The target is a predicted nucleic acid-binding protein containing a PIN domain, from Pseudomonadota.

Target sequence: MANKTGIDTNVLVRYLTQDDDVQAKIASNFLENLTLENQGFINNVVIVELIWVLSRHYQKPREYIAMILDEILCMPIFTFENKILLTEVLHIYKNSHADFSDILIRKINELNGCQQTVTFDKRAYKQAGMMALTSDFK

Starting nanobody, numbered sequentially along the chain: QVQLVEYGGGSVQAGGYLRLSCVASGSILRLYSVGWYRQAPGKERELVASINLFGGTDYADSVKGRFTISRDNAKNTVYLQMNSLKPEDTAVYYCAARRLFRREFDYWGQGTQVTVSS

Nothing here is measured: all structures and all effects on binding are computed predictions.

## Variant 1

G56T in CDR2 and R103T in CDR3 are together expected to hurt binding. Both put a short, branched threonine in a loop, one replacing flexible glycine and the other a positive charge. Neither the starting nanobody nor this variant docks convincingly, so there are no contacts to explain the decline. The starting sequence remains the template.

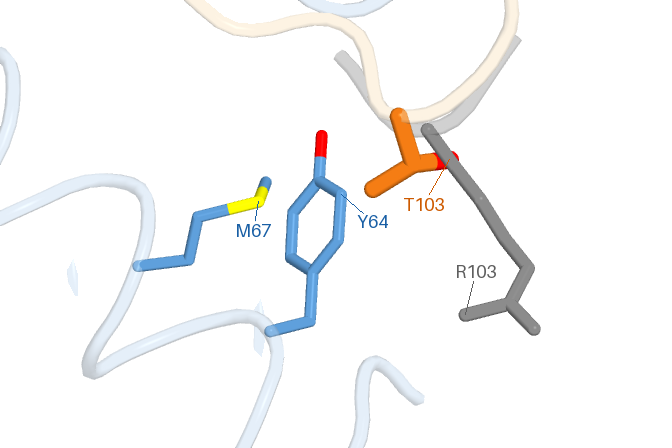
R103T near target Y64 and M67, with the old binder laid onto the new pose, the old side chain in gray, the new one in orange and target residues in blue. Throughout, dashed lines are the polar contacts of just the one model drawn; some don't hold up in repeat predictions, and the text doesn't count them.

## Variant 2

With R30N in CDR1 and L53Y in CDR2, predicted binding is about unchanged. The pair removes a charge and adds an aromatic ring, but the nanobody's placement is still too uncertain to assign either residue a partner. Neither mutation is kept.

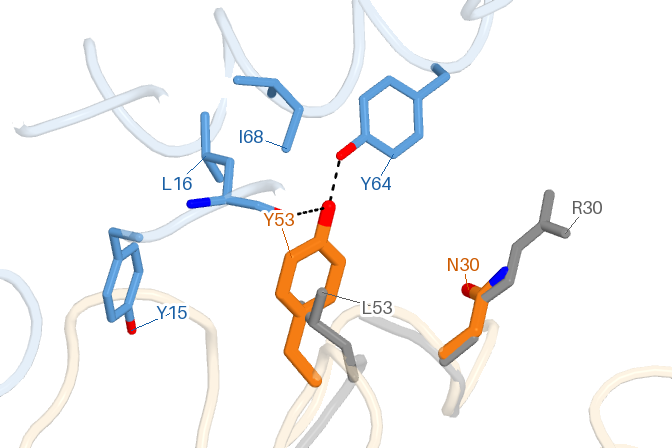
L53Y and R30N with target Y15, L16, Y64 and I68, the old binder laid onto the new pose.

## Variant 3

R30S in CDR1 and N52H in CDR2 give a far better predicted binder. A defined pose now appears. Binder S30 rests against target Y64 and makes a backbone hydrogen bond to it. Binder H52 lies against target Y15, L16 and Q18, hydrogen-bonding to the backbone of the first two.

Histidine offers both a flat ring and polar nitrogens, which plausibly suits this spot where a helix gives way to a loop, and serine may fit beside Y64 more easily than arginine. The two contributions cannot be separated. This becomes the template.

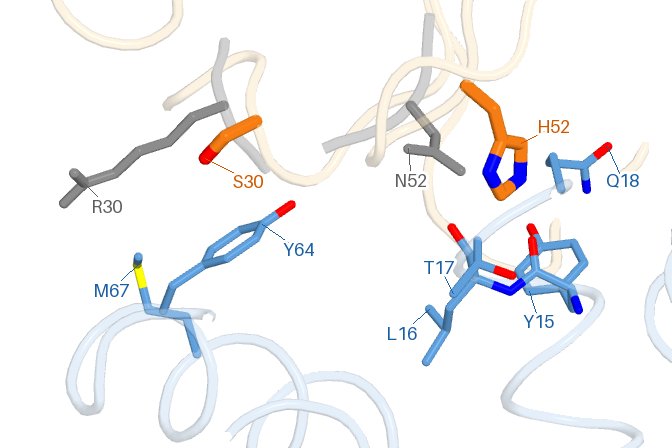
N52H and R30S with target Y15, L16, T17, Q18, Y64 and M67.

## Variant 4

L53Y, now alone in CDR2, is predicted to bind worse. Tyrosine only grazes target L16 and Y64, as leucine did. Meanwhile binder S30 loses its hydrogen bond to Y64, and binder H52 and F54 lose contact with target Y15 and I68, respectively. The larger ring seems to disturb its neighbors without gaining anything itself, and L53 stays.

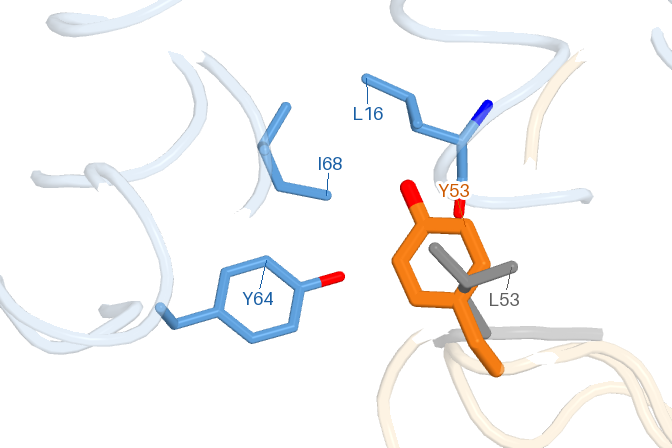
L53Y with target L16, Y64 and I68.

## Variant 5

The combination of F54M in CDR2 and R102K in CDR3 is expected to enhance affinity. Methionine, flexible and nonpolar, meets the same target residues as phenylalanine: L16, T17, L54, K60, Y64 and I68. Binder K102 keeps arginine's charge and its marginal contact with target E32, and also brushes target M75. Such small differences do not explain the gain or say which mutation supplies it. Both enter the template.

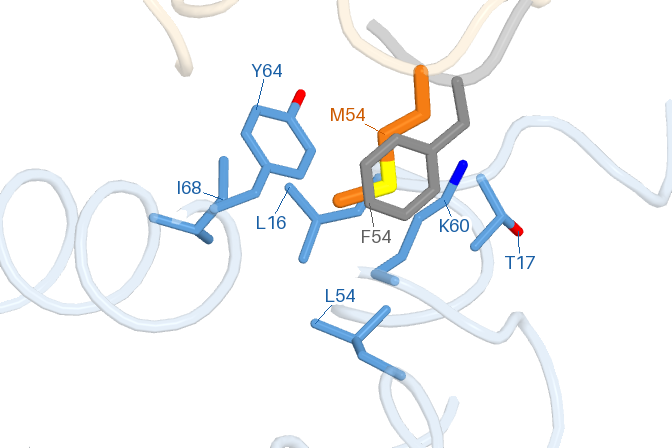
F54M with target L16, T17, L54, K60, Y64 and I68.

## Variant 6

R98K and R99F, both in CDR3, are predicted to be advantageous. Lysine preserves the salt bridge from binder position 98 to target E32. At 99, a salt bridge to target E71 gives way to a phenyl ring lying against E71 and M75. Elsewhere, binder M54 loses target I68, and binder L100 loses target L16 and E71.

Covering methionine and the aliphatic part of glutamate may be worth more than an exposed ion pair, although this variant does not isolate that effect. The template takes both mutations.

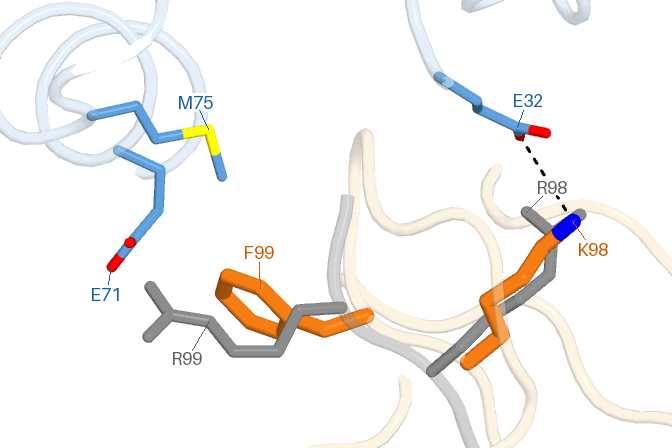
R99F and R98K with target E32, E71 and M75.

## Variant 7

L100V with F101P in CDR3 makes a far poorer predicted binder. In the template, binder L100 touches target Y15, while binder F101 makes a backbone hydrogen bond to Y15 and nestles among target Y15, L31, I72, M75 and F78. The variant has no reliable pose. Proline lacks both the aromatic ring and a backbone NH, and valine shortens the neighboring side chain, so either could contribute. Both are discarded.

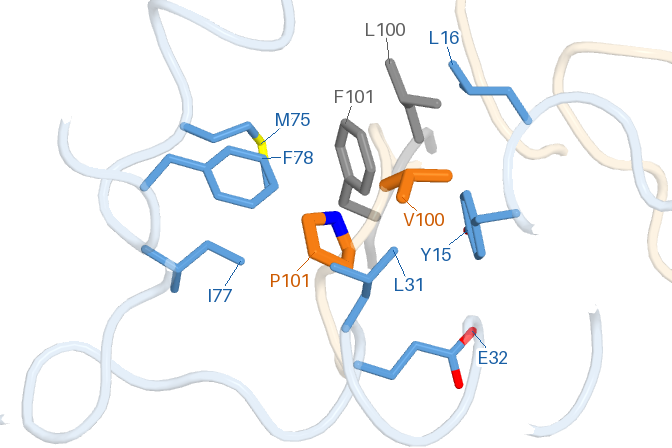
F101P and L100V with target Y15, L16, L31, E32, M75, I77 and F78.

## Variant 8

M54L in CDR2 and F99L in CDR3 are expected to reduce affinity sharply. The binder's new leucine at 54 retains target L16, T17, K60 and Y64 but no longer reaches target L54. The leucine at 99 keeps target E71 and loses M75. New contacts from binder L100 to E71 and from binder F101 to target L12 do not compensate. Both sites remain hydrophobic, which suggests that reach and shape matter at one or both. The template is unchanged.

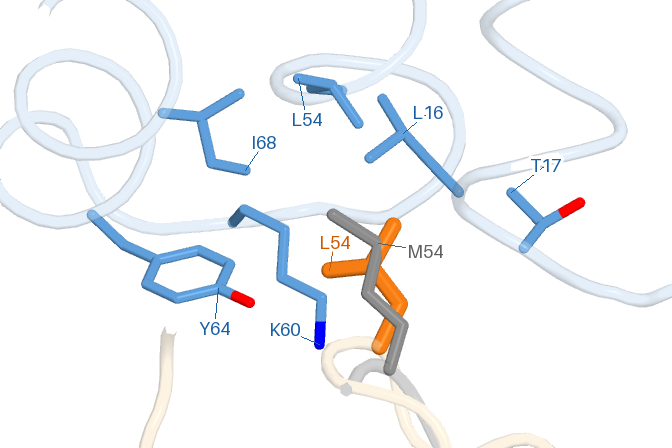
M54L with target L16, T17, L54, K60, Y64 and I68.

## Variant 9

Pairing L31F in CDR1 with F101S in CDR3 is predicted to be severely damaging. Binder L31 had rested against target M67 and E71, and binder F101 had occupied the hydrophobic patch around target Y15 and F78. Now the complex cannot be placed with confidence. Serine would leave that patch largely uncovered, and phenylalanine at 31 might crowd the helix it faces, but the blame cannot be divided. Neither is retained.

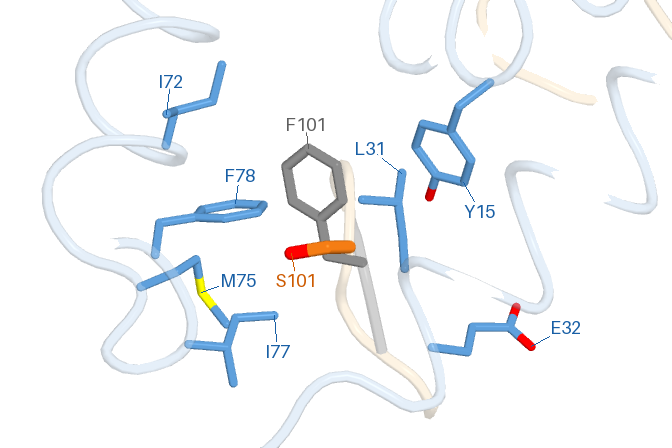
F101S with target Y15, L31, E32, I72, M75, I77 and F78.

## Variant 10

R103K in CDR3 is predicted to be tolerated, with no clear gain. Arginine lies against target E32, whereas lysine touches the adjacent N33 and hydrogen-bonds to it. Either long, positive side chain appears able to find a partner on this polar stretch of helix. The template keeps R103.

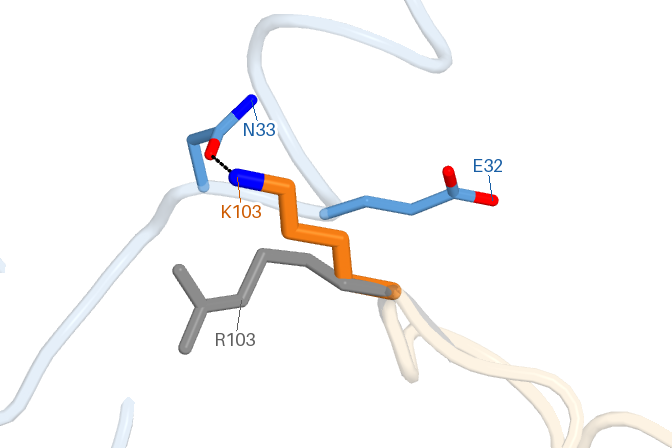
R103K with target E32 and N33.

## Variant 11

Reverting two positions, M54F in CDR2 and F99R in CDR3, is expected to hurt. Binder F54 adds target I68 to methionine's contacts, and binder L100 regains target L16. Binder R99 restores the salt bridge to target E71 but gives up the ring's contact with M75. In CDR2, H52 loses hydrogen bonds to the target's L16 backbone and Q18, and L53 loses a backbone hydrogen bond to target Y64. The recovered ion pair apparently does not offset these losses, so M54 and F99 stay.

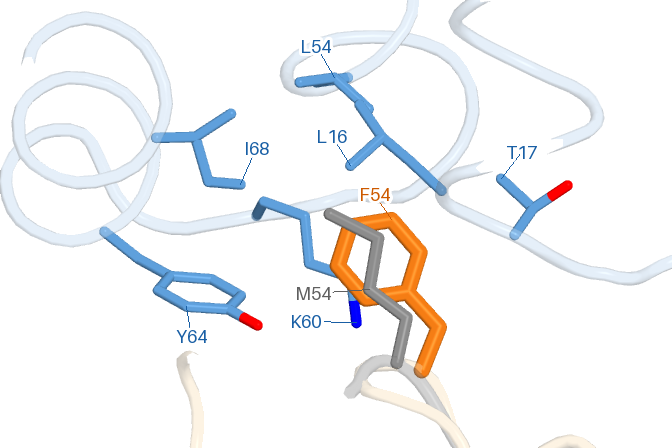
M54F with target L16, T17, L54, K60, Y64 and I68.

## Variant 12

F99N and F101L in CDR3 are predicted to bind far worse. They remove the ring covering target E71 and M75 and the ring set among target Y15, L31, I72, M75 and F78, and no dependable pose remains. All three variants that replace binder F101 lose the pose, which points to a need for its large aromatic side chain, though each carries a second mutation. The template stands.

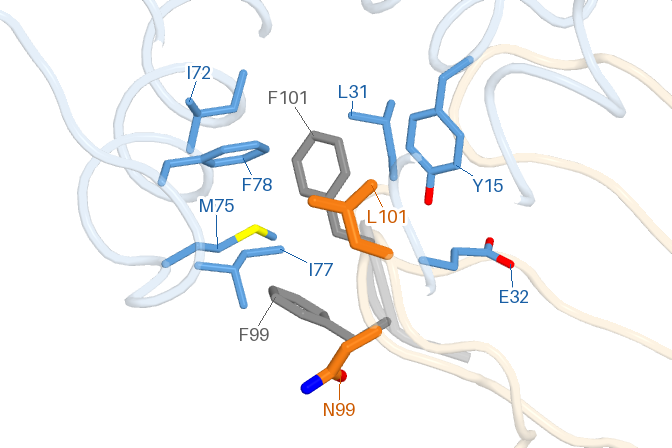
F101L and F99N with target Y15, L31, E32, I72, M75, I77 and F78.

## Variant 13

G56S in CDR2 is expected to help. Glycine hardly reaches target Q18, whereas serine sits against it, and binder H52 loses its side-chain packing with target Y15. A small polar side chain plausibly fills the gap beside this loop glutamine. The earlier threonine at 56 is not a fair comparison, since it came with another mutation in a binder lacking a defined pose. S56 joins the template.

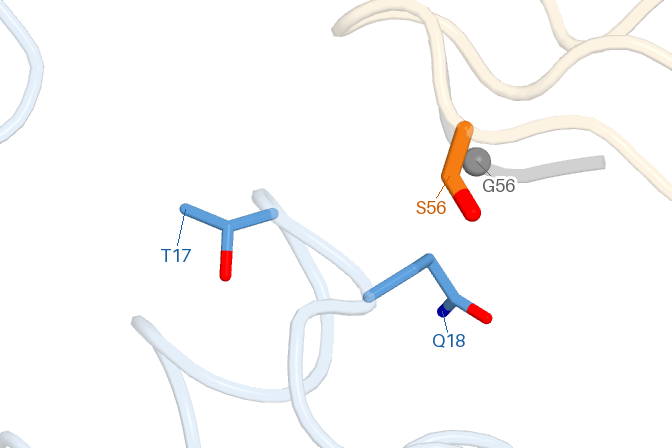
G56S with target T17 and Q18.

## Variant 14

M54F alone in CDR2 leaves predicted affinity essentially level. Phenylalanine keeps all of methionine's partners and adds target I68. Binder H52 regains target Y15, while binder L53 loses its backbone hydrogen bond to target Y64. The site seems to accept either large hydrophobic residue. This suggests that F99R drove the decline in variant 11, although that template lacked S56. M54 is retained.

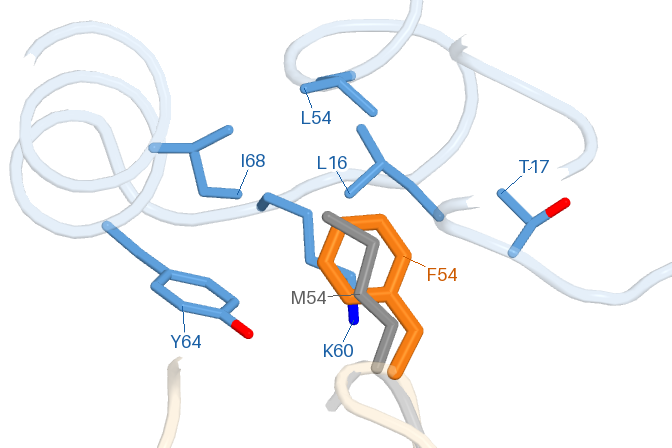
M54F with target L16, T17, L54, K60, Y64 and I68.

## Variant 15

Y32L in CDR1, combined with M54F in CDR2, yields a poorer predicted binder. Neither tyrosine nor leucine at binder position 32 makes a lasting target contact. The changes seen with M54F alone recur, and binder L100 gains target E71, but binder I28 loses target M67 and binder H52 loses its hydrogen bond to target Q18.

Since M54F alone is neutral, the cost appears to come from Y32L. The tyrosine may support the binding loops from within the nanobody. Neither mutation is adopted.

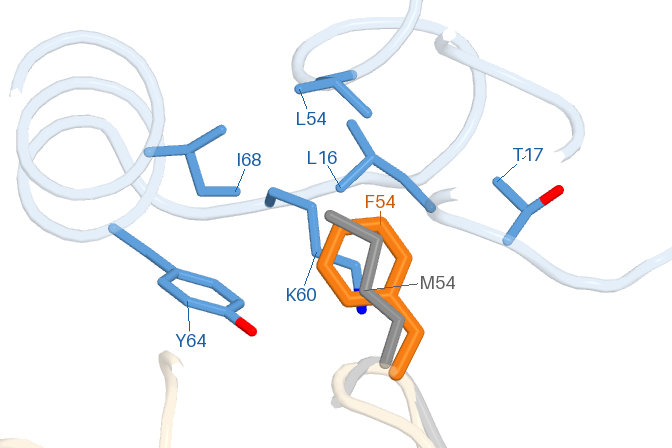
M54F with target L16, T17, L54, K60, Y64 and I68.

## Variant 16

For L53I and M54F in CDR2, the prediction is little change in binding. Isoleucine makes the same backbone hydrogen bond to target Y64 as leucine, binder F54 again adds target I68, and binder H52 regains target Y15. A main-chain bond can plausibly survive a swap between similarly sized aliphatic residues, whereas the bulkier tyrosine unsettled this region. The template is left as it is.

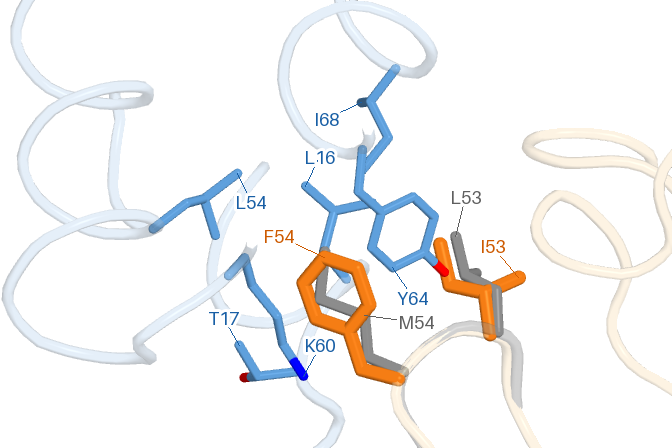
M54F and L53I with target L16, T17, L54, K60, Y64 and I68.

## What the predictions favor

The best design is variant 13, carrying R30S, N52H, F54M, G56S, R98K, R99F and R102K. It has a confidently modelled interface and is predicted to bind far better than the start.

Final sequence: QVQLVEYGGGSVQAGGYLRLSCVASGSILSLYSVGWYRQAPGKERELVASIHLMGSTDYADSVKGRFTISRDNAKNTVYLQMNSLKPEDTAVYYCAAKFLFKREFDYWGQGTQVTVSS

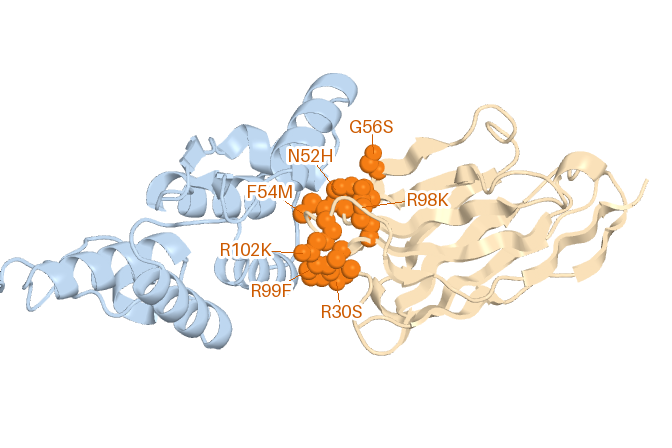
The final complex, with the target in pale blue, the binder in pale orange and side chains that differ from the start as orange spheres.

The predictions favor covering two largely hydrophobic areas of the target. One, formed by Y15, L31, I72, M75 and F78, takes binder F101, flanked by L100 against target Y15 and an aromatic F99 over target E71 and M75. The other, around target L16, L54 and Y64, takes methionine or phenylalanine at binder position 54. Binder I28 and L31 add nonpolar contact with target M67.

Polar contacts surround these areas. Binder H52 hydrogen-bonds to the target's Y15 and L16 backbone and to Q18, with a small serine at 56 alongside. Binder S30 and L53 make backbone hydrogen bonds to target Y64. Positive side chains at binder positions 98 and 103 face target E32 and N33.

The predictions argue against tyrosine at binder position 53 and leucine in place of binder Y32. On evidence from paired mutations only, they also disfavor leucine at 54, arginine or smaller residues at 99 and, above all, losing the aromatic ring at 101.